The target is oxepin-CoA hydrolase / 3-oxo-5,6-dehydrosuberyl-CoA semialdehyde dehydrogenase from Bacteroidota.

Target sequence: MIAIDNIEETIGRLNTLSPDTKPLFGMMTPQHMVEHLTMTIKASSGKFPVPQRSTPEEAEAAKARLIYSDAEVPQGLKSPLMGEGLPEYVHPNLDGAINELKGELEYFENYYGQNPEAKHVQPRLGPLSHDEWKIFHGKHFKHHFKQFGLE

Starting minibinder: MNLSKLSKEEAKKEIDKIAEEVVKELKEKYGLKDKEVVRIVRFIIESLFDSADEFFDYKNYVDKKIKEALKKQ

Here is the predicted structure of the unmutated complex.
């Protein structure tokens, strides 16, 4: 688990990547991975609406496994991609993507400092508190840091 | 719902349903522009897999279904 509230350490590890660093598993580039993490941080800070896509029973089970146990994010089964399934970049380069992620991590902590009782939906787990989102992000970042040899 | 636990055919059926329902909700309830809707629907579907890399096997299919759902709006 990566402690996302240690922003300087988290960003410092990401800054060791070059734009063409190859993942140890999966198909992401470093910039896809950073932009993917950024989108999840924005969702946790309420920056866009997220409808829940699980039943209450499914959400409870997923929360118990992913938040309230020491289970890690699974790597999943990999299929070959021919490079056409990756999302387009938002930023012109990796440094710009990392800078946005840094800003979103700072915003996340300030947001919950101002809104300590806020909850925002994760599509599979349902509404999560600040503490639950920190656990989720820690596991999520650990998975992707492992993907690029940064843990 | 965990799309990683479904067969490819079952996952595609759920993706069809999610794309139609979420696109409609985002357009009707929140009035979001198409570009924002695409990004959010991708995020939601991606979040239903165990890992984002599994989603990438479906991305072209997902983008097609989002576009079809947007045309209905």
């Amino acid at each position: 688990m990566i402690a996302i509230d240690n922003i300087e350490e988290t960003i410092g590890r990401l800054n060791t990547l070059s734009p063409d660093t190859k993942p140890l598993f999966g198909m992401m580039t470093p910039q896809h991975m950073v932009e993917h993490l950024t989108m999840t941080i924005k969702a946790s800070s309420g920056k866009f609406p997220v409808p829940q896509r699980s039943t209450p029973e499914e959400a409870e089970a997923a929360k118990a496994r992913l938040i309230y146990s020491d289970a890690e994010v699974p790597q999943g089964l990999k299929s070959p991609l021919m490079g056409e399934g990756l999302p387009e970049y938002v930023h012109p380069n990796l440094d710009g993507a990392i800078n946005e992620l840094k800003g979103e991590l700072e915003y996340f902590e300030n947001y919950y400092g101002q809104n300590p009782e806020a909850k925002h939906v994760q599509p599979r787990l349902g509404p999560l508190s600040h503490d639950e989102w920190k656990i989720f992000h820690g596991k999520h970042f650990k998975h992707h840091f492992k993907q690029f040899g940064l843990e | 719902m965990n799309l990683s636990k479904l067969s490819k055919e079952e996952a595609k059926k759920e993706i069809d349903k999610i794309a139609e329902e979420v696109v409609k909700e985002l357009k009707e309830k929140y009035g979001l522009k198409d570009k924002e809707v695409v990004r959010i629907v991708r995020f939601i579907i991606e979040s239903l897999f165990d890992s984002a890399d599994e989603f990438f096997d479906y991305k072209n299919y997902v983008d097609k279904k989002i576009k079809e759902a947007l045309k209905k709006q």

All structures and effects are computed rather than measured, with each effect drawn from a comparison of predicted interfaces.

Trial 1 introduces R39Q, I40S, S51P and F56Y into the starting design, the first reference, and is expected to reduce affinity greatly. In helix 3, binder Phe56 rests against target Met28, Leu86 and Pro87, whereas tyrosine only grazes target Met28 and Ser79. The added hydroxyl may suit this nonpolar patch poorly, although the other mutations could contribute.

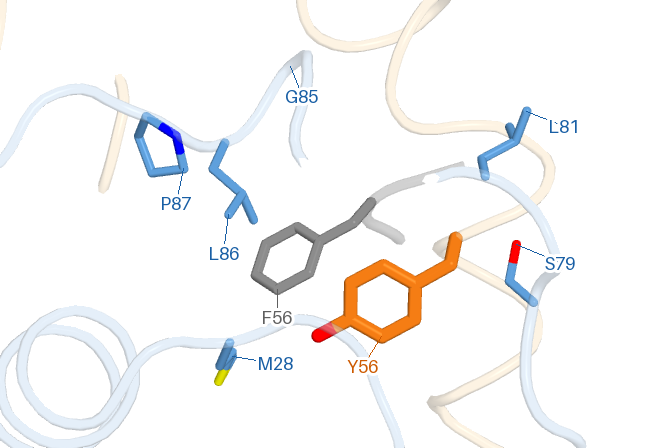
F56Y near target Met28, Leu86 and Pro87, with the old side chain in gray, the new one in orange and target residues in blue. The close-ups each come from a single predicted structure, whose polar contacts are dashed; a bond that most other predictions lack is treated as absent in the text.

Trial 2 pairs I40W with F56K, and a large reduction in affinity is expected. Binder Trp40 keeps the contact with target Phe48 and adds target Met39, but binder Lys56 finds no stable partner and the binder shifts position. Both the missing ring at 56 and the added bulk at 40 are plausible causes.

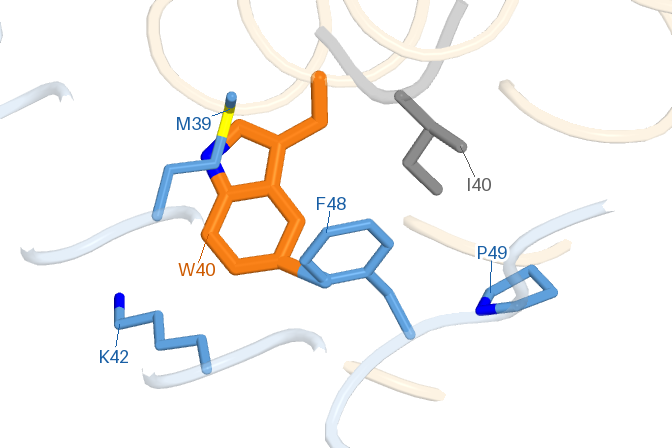
I40W beside target Met39 and Phe48.

In trial 3, D57G is expected to enhance affinity. Binder Asp57, in helix 3, hydrogen-bonds to target Ser79, while glycine only brushes target Met82 and Glu84. The contacts do not explain the gain. D57G is carried forward into the reference.

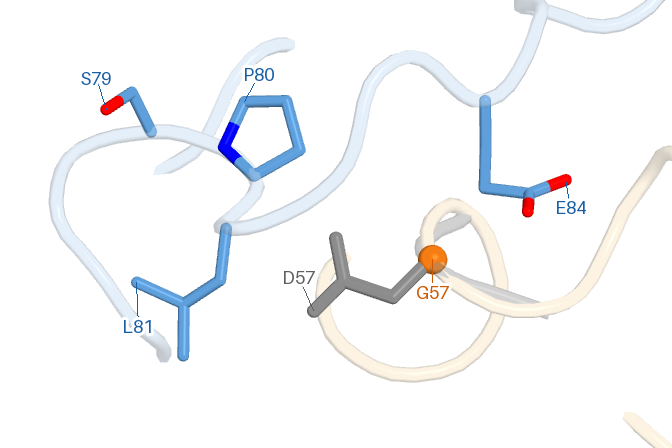
D57G with target Ser79 and Glu84.

Trial 4 combines F43L, S47D, A52Y and G57L, which are expected to reduce affinity sharply. Binder Phe43, in helix 2, sits among target Met39, Thr40, Ala43, Phe48, Val50 and Pro123, of which leucine reaches only Phe48. Binder Asp47 gains polar bonds to target Gln122 and Arg124, but these may be poor compensation for an underfilled hydrophobic pocket.

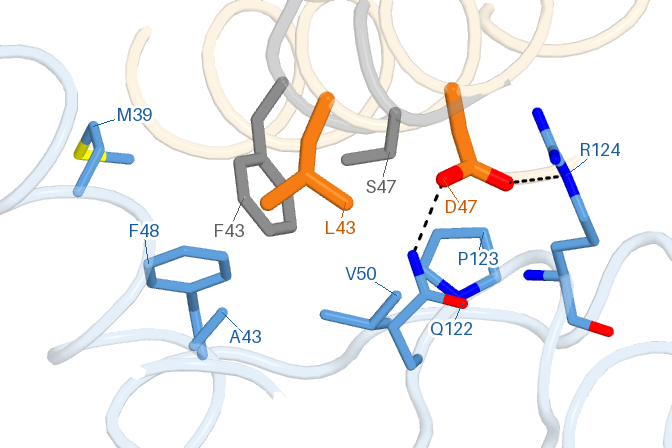
F43L and S47D among target Met39, Phe48, Pro123 and Arg124.

Reduced affinity is expected from E21D and L48T in trial 5. Shortening binder Glu21 in helix 1 removes its salt bridge to target Arg53. At the end of helix 2, binder Leu48 touches target Arg53, Pro123 and Arg124, and threonine retains only the first. Either loss of reach could account for the result.

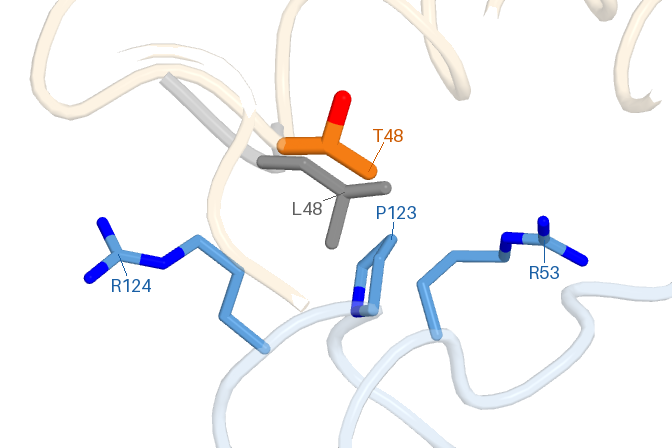
L48T beside target Arg53, Pro123 and Arg124.

Trial 6, with F43W and K59F, is expected to enhance affinity. Binder Trp43 preserves the pocket contacts of phenylalanine and adds a hydrogen bond to target Thr40, which its ring NH can donate. In helix 3, binder Phe59 gives up the lysine's salt bridge to target Glu88 but still lies along target Gly85, Leu86 and Pro87, a surface that probably suits a nonpolar ring. Their separate shares are unknown, and both mutations enter the reference.

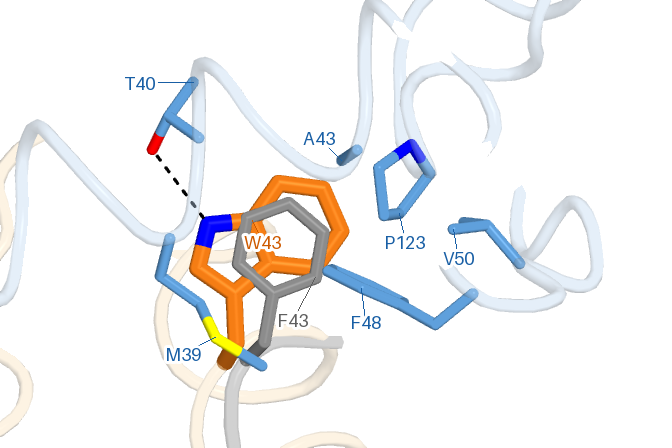
F43W among target Met39, Thr40, Phe48 and Pro123.

V22M, in trial 7, is expected to leave affinity essentially unchanged. Binder Val22 in helix 1 contacts target Pro51 and Arg53. Methionine keeps only the proline contact, which may be enough at this position. The reference retains valine.

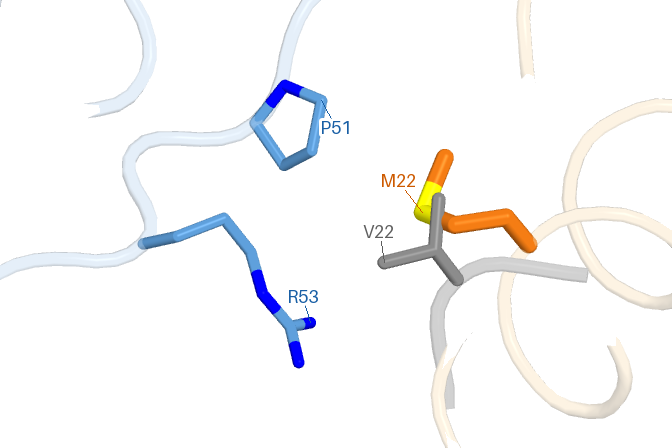
V22M beside target Pro51 and Arg53.

Trial 8 makes the mutations L48F, S51R, G57A and F59R, with an expected reduction in affinity. Binder Phe48 keeps the partners of leucine, Arg51 gains contact with target Pro74, Gln75 and His143, and binder Ala57 has no lasting partner. Binder Arg59 exchanges contact with target Gly85 for a hydrogen bond to the backbone of target Leu86. Elsewhere, the salt bridge from binder Arg42 to target Glu88 disappears, but the contacts identify no single cause.

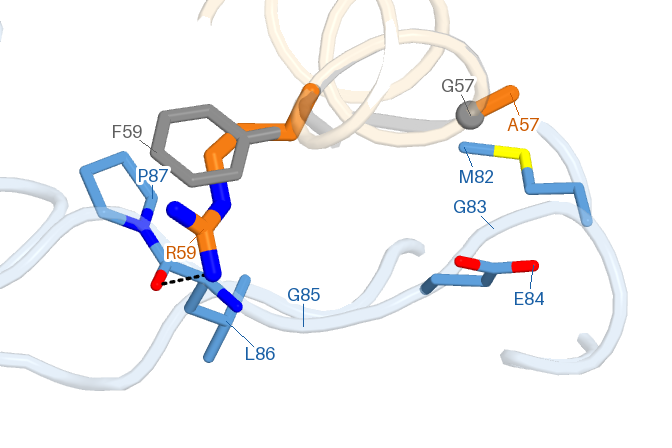
F59R and G57A along the target loop from Met82 to Pro87.

For E21R, E46D, S47I and S51R in trial 9, affinity is expected to fall steeply. Binder Arg21 places a positive charge near target Arg53, where glutamate forms a salt bridge. In helix 2, the shorter binder Asp46 loses the hydrogen bond to target His36. Repulsion and lost reach probably contribute, though neither is tested alone.

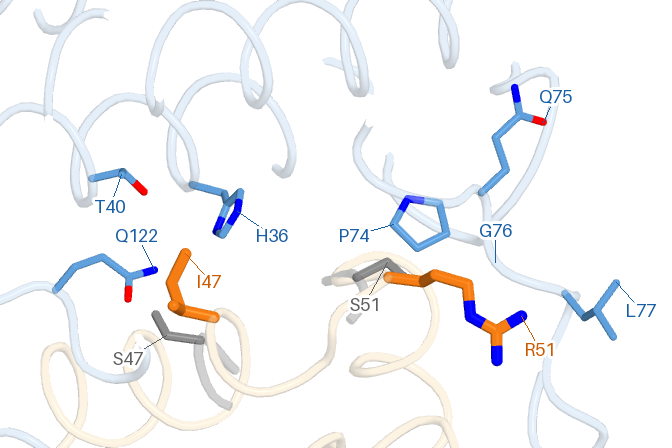
S47I and S51R with target His36, Pro74 and Gln122.

Trial 10 tests I40V with L48M, and no appreciable change in affinity is expected. Binder Val40 still meets target Phe48, and binder Met48 spans target Arg53, Pro123 and Arg124 as leucine does. Both sites appear to tolerate these conservative hydrophobic exchanges, but neither mutation is kept.

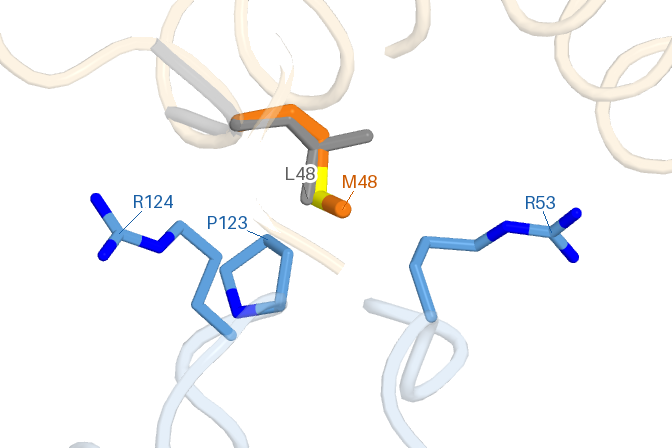
L48M with target Arg53, Pro123 and Arg124.

In trial 11, E25I, I44Y, S47L and A52Y are expected to reduce affinity substantially. Binder Tyr44 extends the isoleucine's contacts to target Val50 and Arg53 and hydrogen-bonds to the backbone of target Pro51. However, binder Arg42 loses its bridge to target Glu88, and binder Glu46 its packing against target His36. The larger side chains may disturb the seating of helix 2.

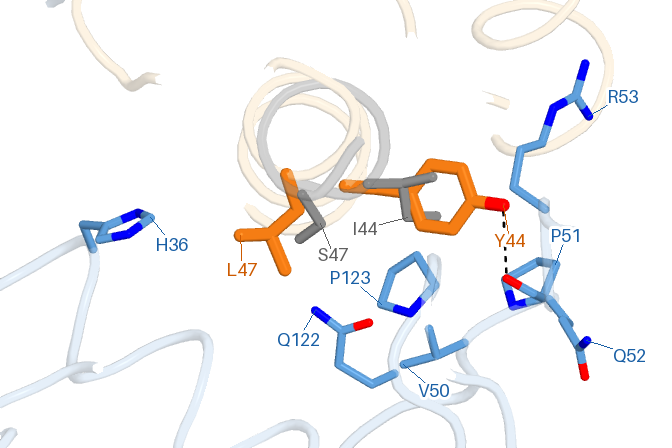
I44Y and S47L near target His36, Pro51, Arg53 and Pro123.

The single mutation L32F in trial 12 is expected to reduce affinity. This binder loop residue touches target Pro49, and phenylalanine also reaches target Phe48. Meanwhile, binder Val22 loses target Pro51 and binder Ile44 loses target Pro123, suggesting that the ring is accommodated at the expense of nearby packing.

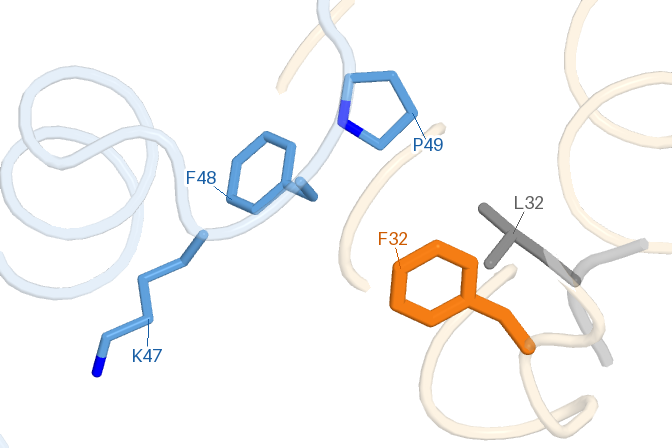
L32F beside target Phe48 and Pro49.

Trial 13 introduces V22A, and lower affinity is expected. Alanine makes neither of the valine's contacts with target Pro51 and Arg53. Since methionine keeps the proline contact and is tolerated, binder position 22 probably needs enough side chain to reach that ring.

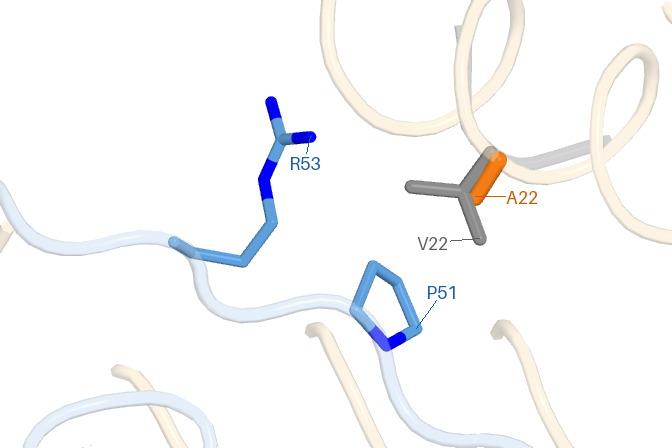
V22A with target Pro51 and Arg53.

With L48D, trial 14 is expected to reduce affinity severely. Binder Asp48 forms a salt bridge with target Arg53 but forfeits the leucine's packing against target Arg53, Pro123 and Arg124. Together with the tolerance of methionine, this suggests that covering the proline and the arginines' hydrocarbon stems matters more here than matching their charge.

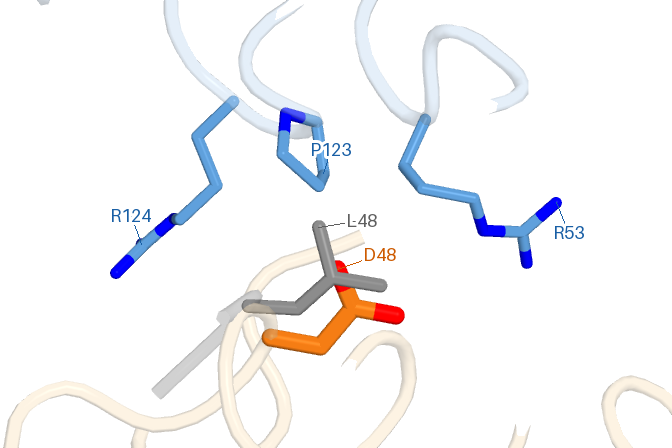
L48D among target Arg53, Pro123 and Arg124.

Trial 15 brings together V22E, E46M, S51D and A52E, and enhanced affinity is expected. Binder Glu22 stays against target Pro51 and forms a salt bridge with target Arg53. Binder Met46 loses the hydrogen bond to target His36 but keeps the packing. Positions previously at the margin also engage: binder Asp51 hydrogen-bonds to the backbone of target Gly76, and binder Glu52 to target His36, His140 and His144. A carboxylate plausibly suits these clustered donors, but the gain belongs to the whole set, which joins the reference.

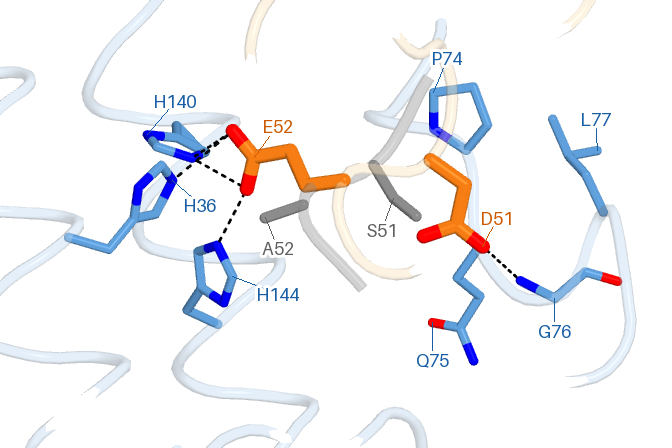
A52E and S51D with target His36, Gly76, His140 and His144.

Affinity is expected to stay about the same with Y58H in trial 16. Binder Tyr58 in helix 3 only skims target Glu84, and histidine is similarly peripheral to target Met82 and Gly83. The position seems to contribute little, and the mutation is not retained.

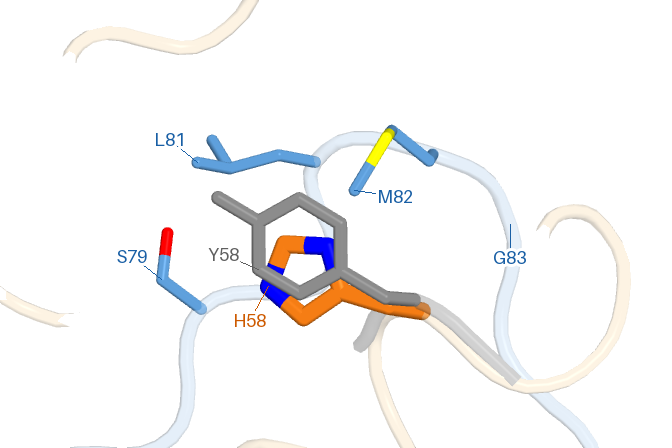
Y58H near target Met82 and Gly83.

Trial 17 applies L26H, S47L, F49L and D50K, for a large expected loss of affinity. Binder Asp50, in the loop after helix 2, contacts target Pro74 and Leu77 and pairs with target Arg124, and lysine gives up these interactions. Binder Glu52 also loses its hydrogen bond to target His144. The charge reversal is a likely contributor, as is added bulk at binder position 47.

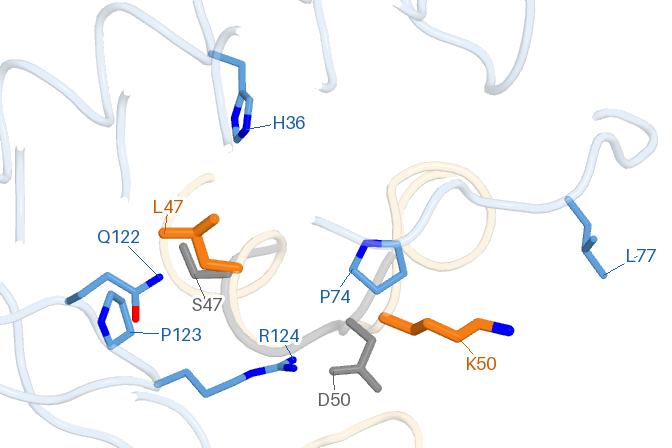
S47L and D50K beside target Pro74, Leu77, Pro123 and Arg124.

In trial 18, L26W, R39V, R42L and M46K are expected to reduce affinity greatly. Binder Leu42 cannot reproduce the arginine's salt bridge to target Glu88, and binder Lys46 brings a positive charge against target His36. These changes may outweigh the new contacts of binder Trp26 with target Phe48 and binder Val39 with target Met39.

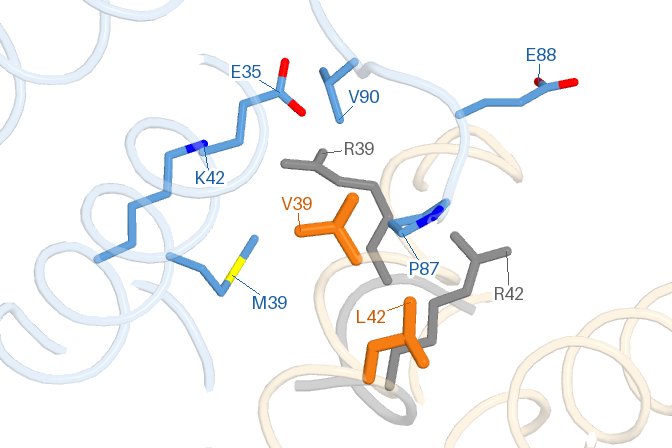
R39V and R42L near target Met39, Glu88 and Val90.

The best design is that of trial 15, which carries V22E, F43W, E46M, S51D, A52E, D57G and K59F. Its interface is confidently modelled, and its affinity is expected to be far higher than that of the starting design.

Final sequence: MNLSKLSKEEAKKEIDKIAEEEVKELKEKYGLKDKEVVRIVRWIIMSLFDDEDEFFGYFNYVDKKIKEALKKQ

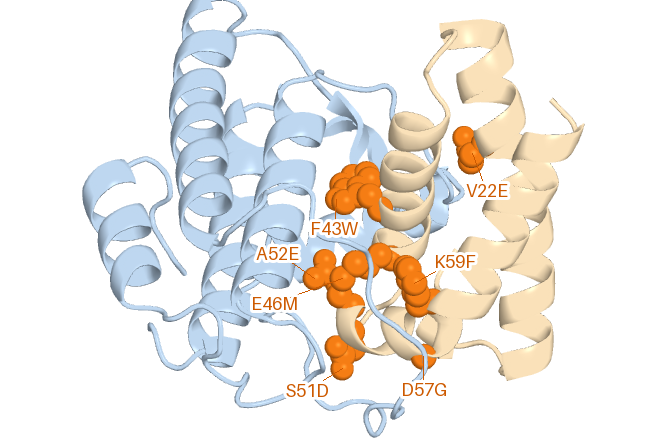
The final complex, with the target in pale blue, the binder in pale orange and side chains that differ from the start as orange spheres.

Against this target, the predictions favor hydrophobic anchors surrounded by well-placed polar groups. They prefer a large aromatic at binder position 43, with tryptophan both filling the pocket around target Met39 and Phe48 and bonding to target Thr40. They favor leucine or methionine at binder position 48, over target Pro123, and phenylalanine at binder positions 56 and 59, along target Leu86 and Pro87. Glycine is preferred to aspartate at binder position 57, and binder position 22 does best with a side chain that reaches target Pro51.

The favored polar groups are mostly acidic: binder Glu21 and Glu22 face target Arg53, binder Asp50 meets target Arg124, binder Asp51 bonds to the backbone of target Gly76, and binder Glu52 engages the target's histidine cluster. Binder Arg42 adds a salt bridge to target Glu88. Most of these preferences are inferred from mutations made in combination.

Single mutations argue against aspartate at binder position 48, alanine at 22 and phenylalanine at 32. With less certainty, the predictions also disfavor positive charge at binder positions 21, 46 and 50, and any of the tested replacements for binder Ser47 or Phe56. An added contact tends not to raise predicted affinity when it comes with the loss of an established anchor.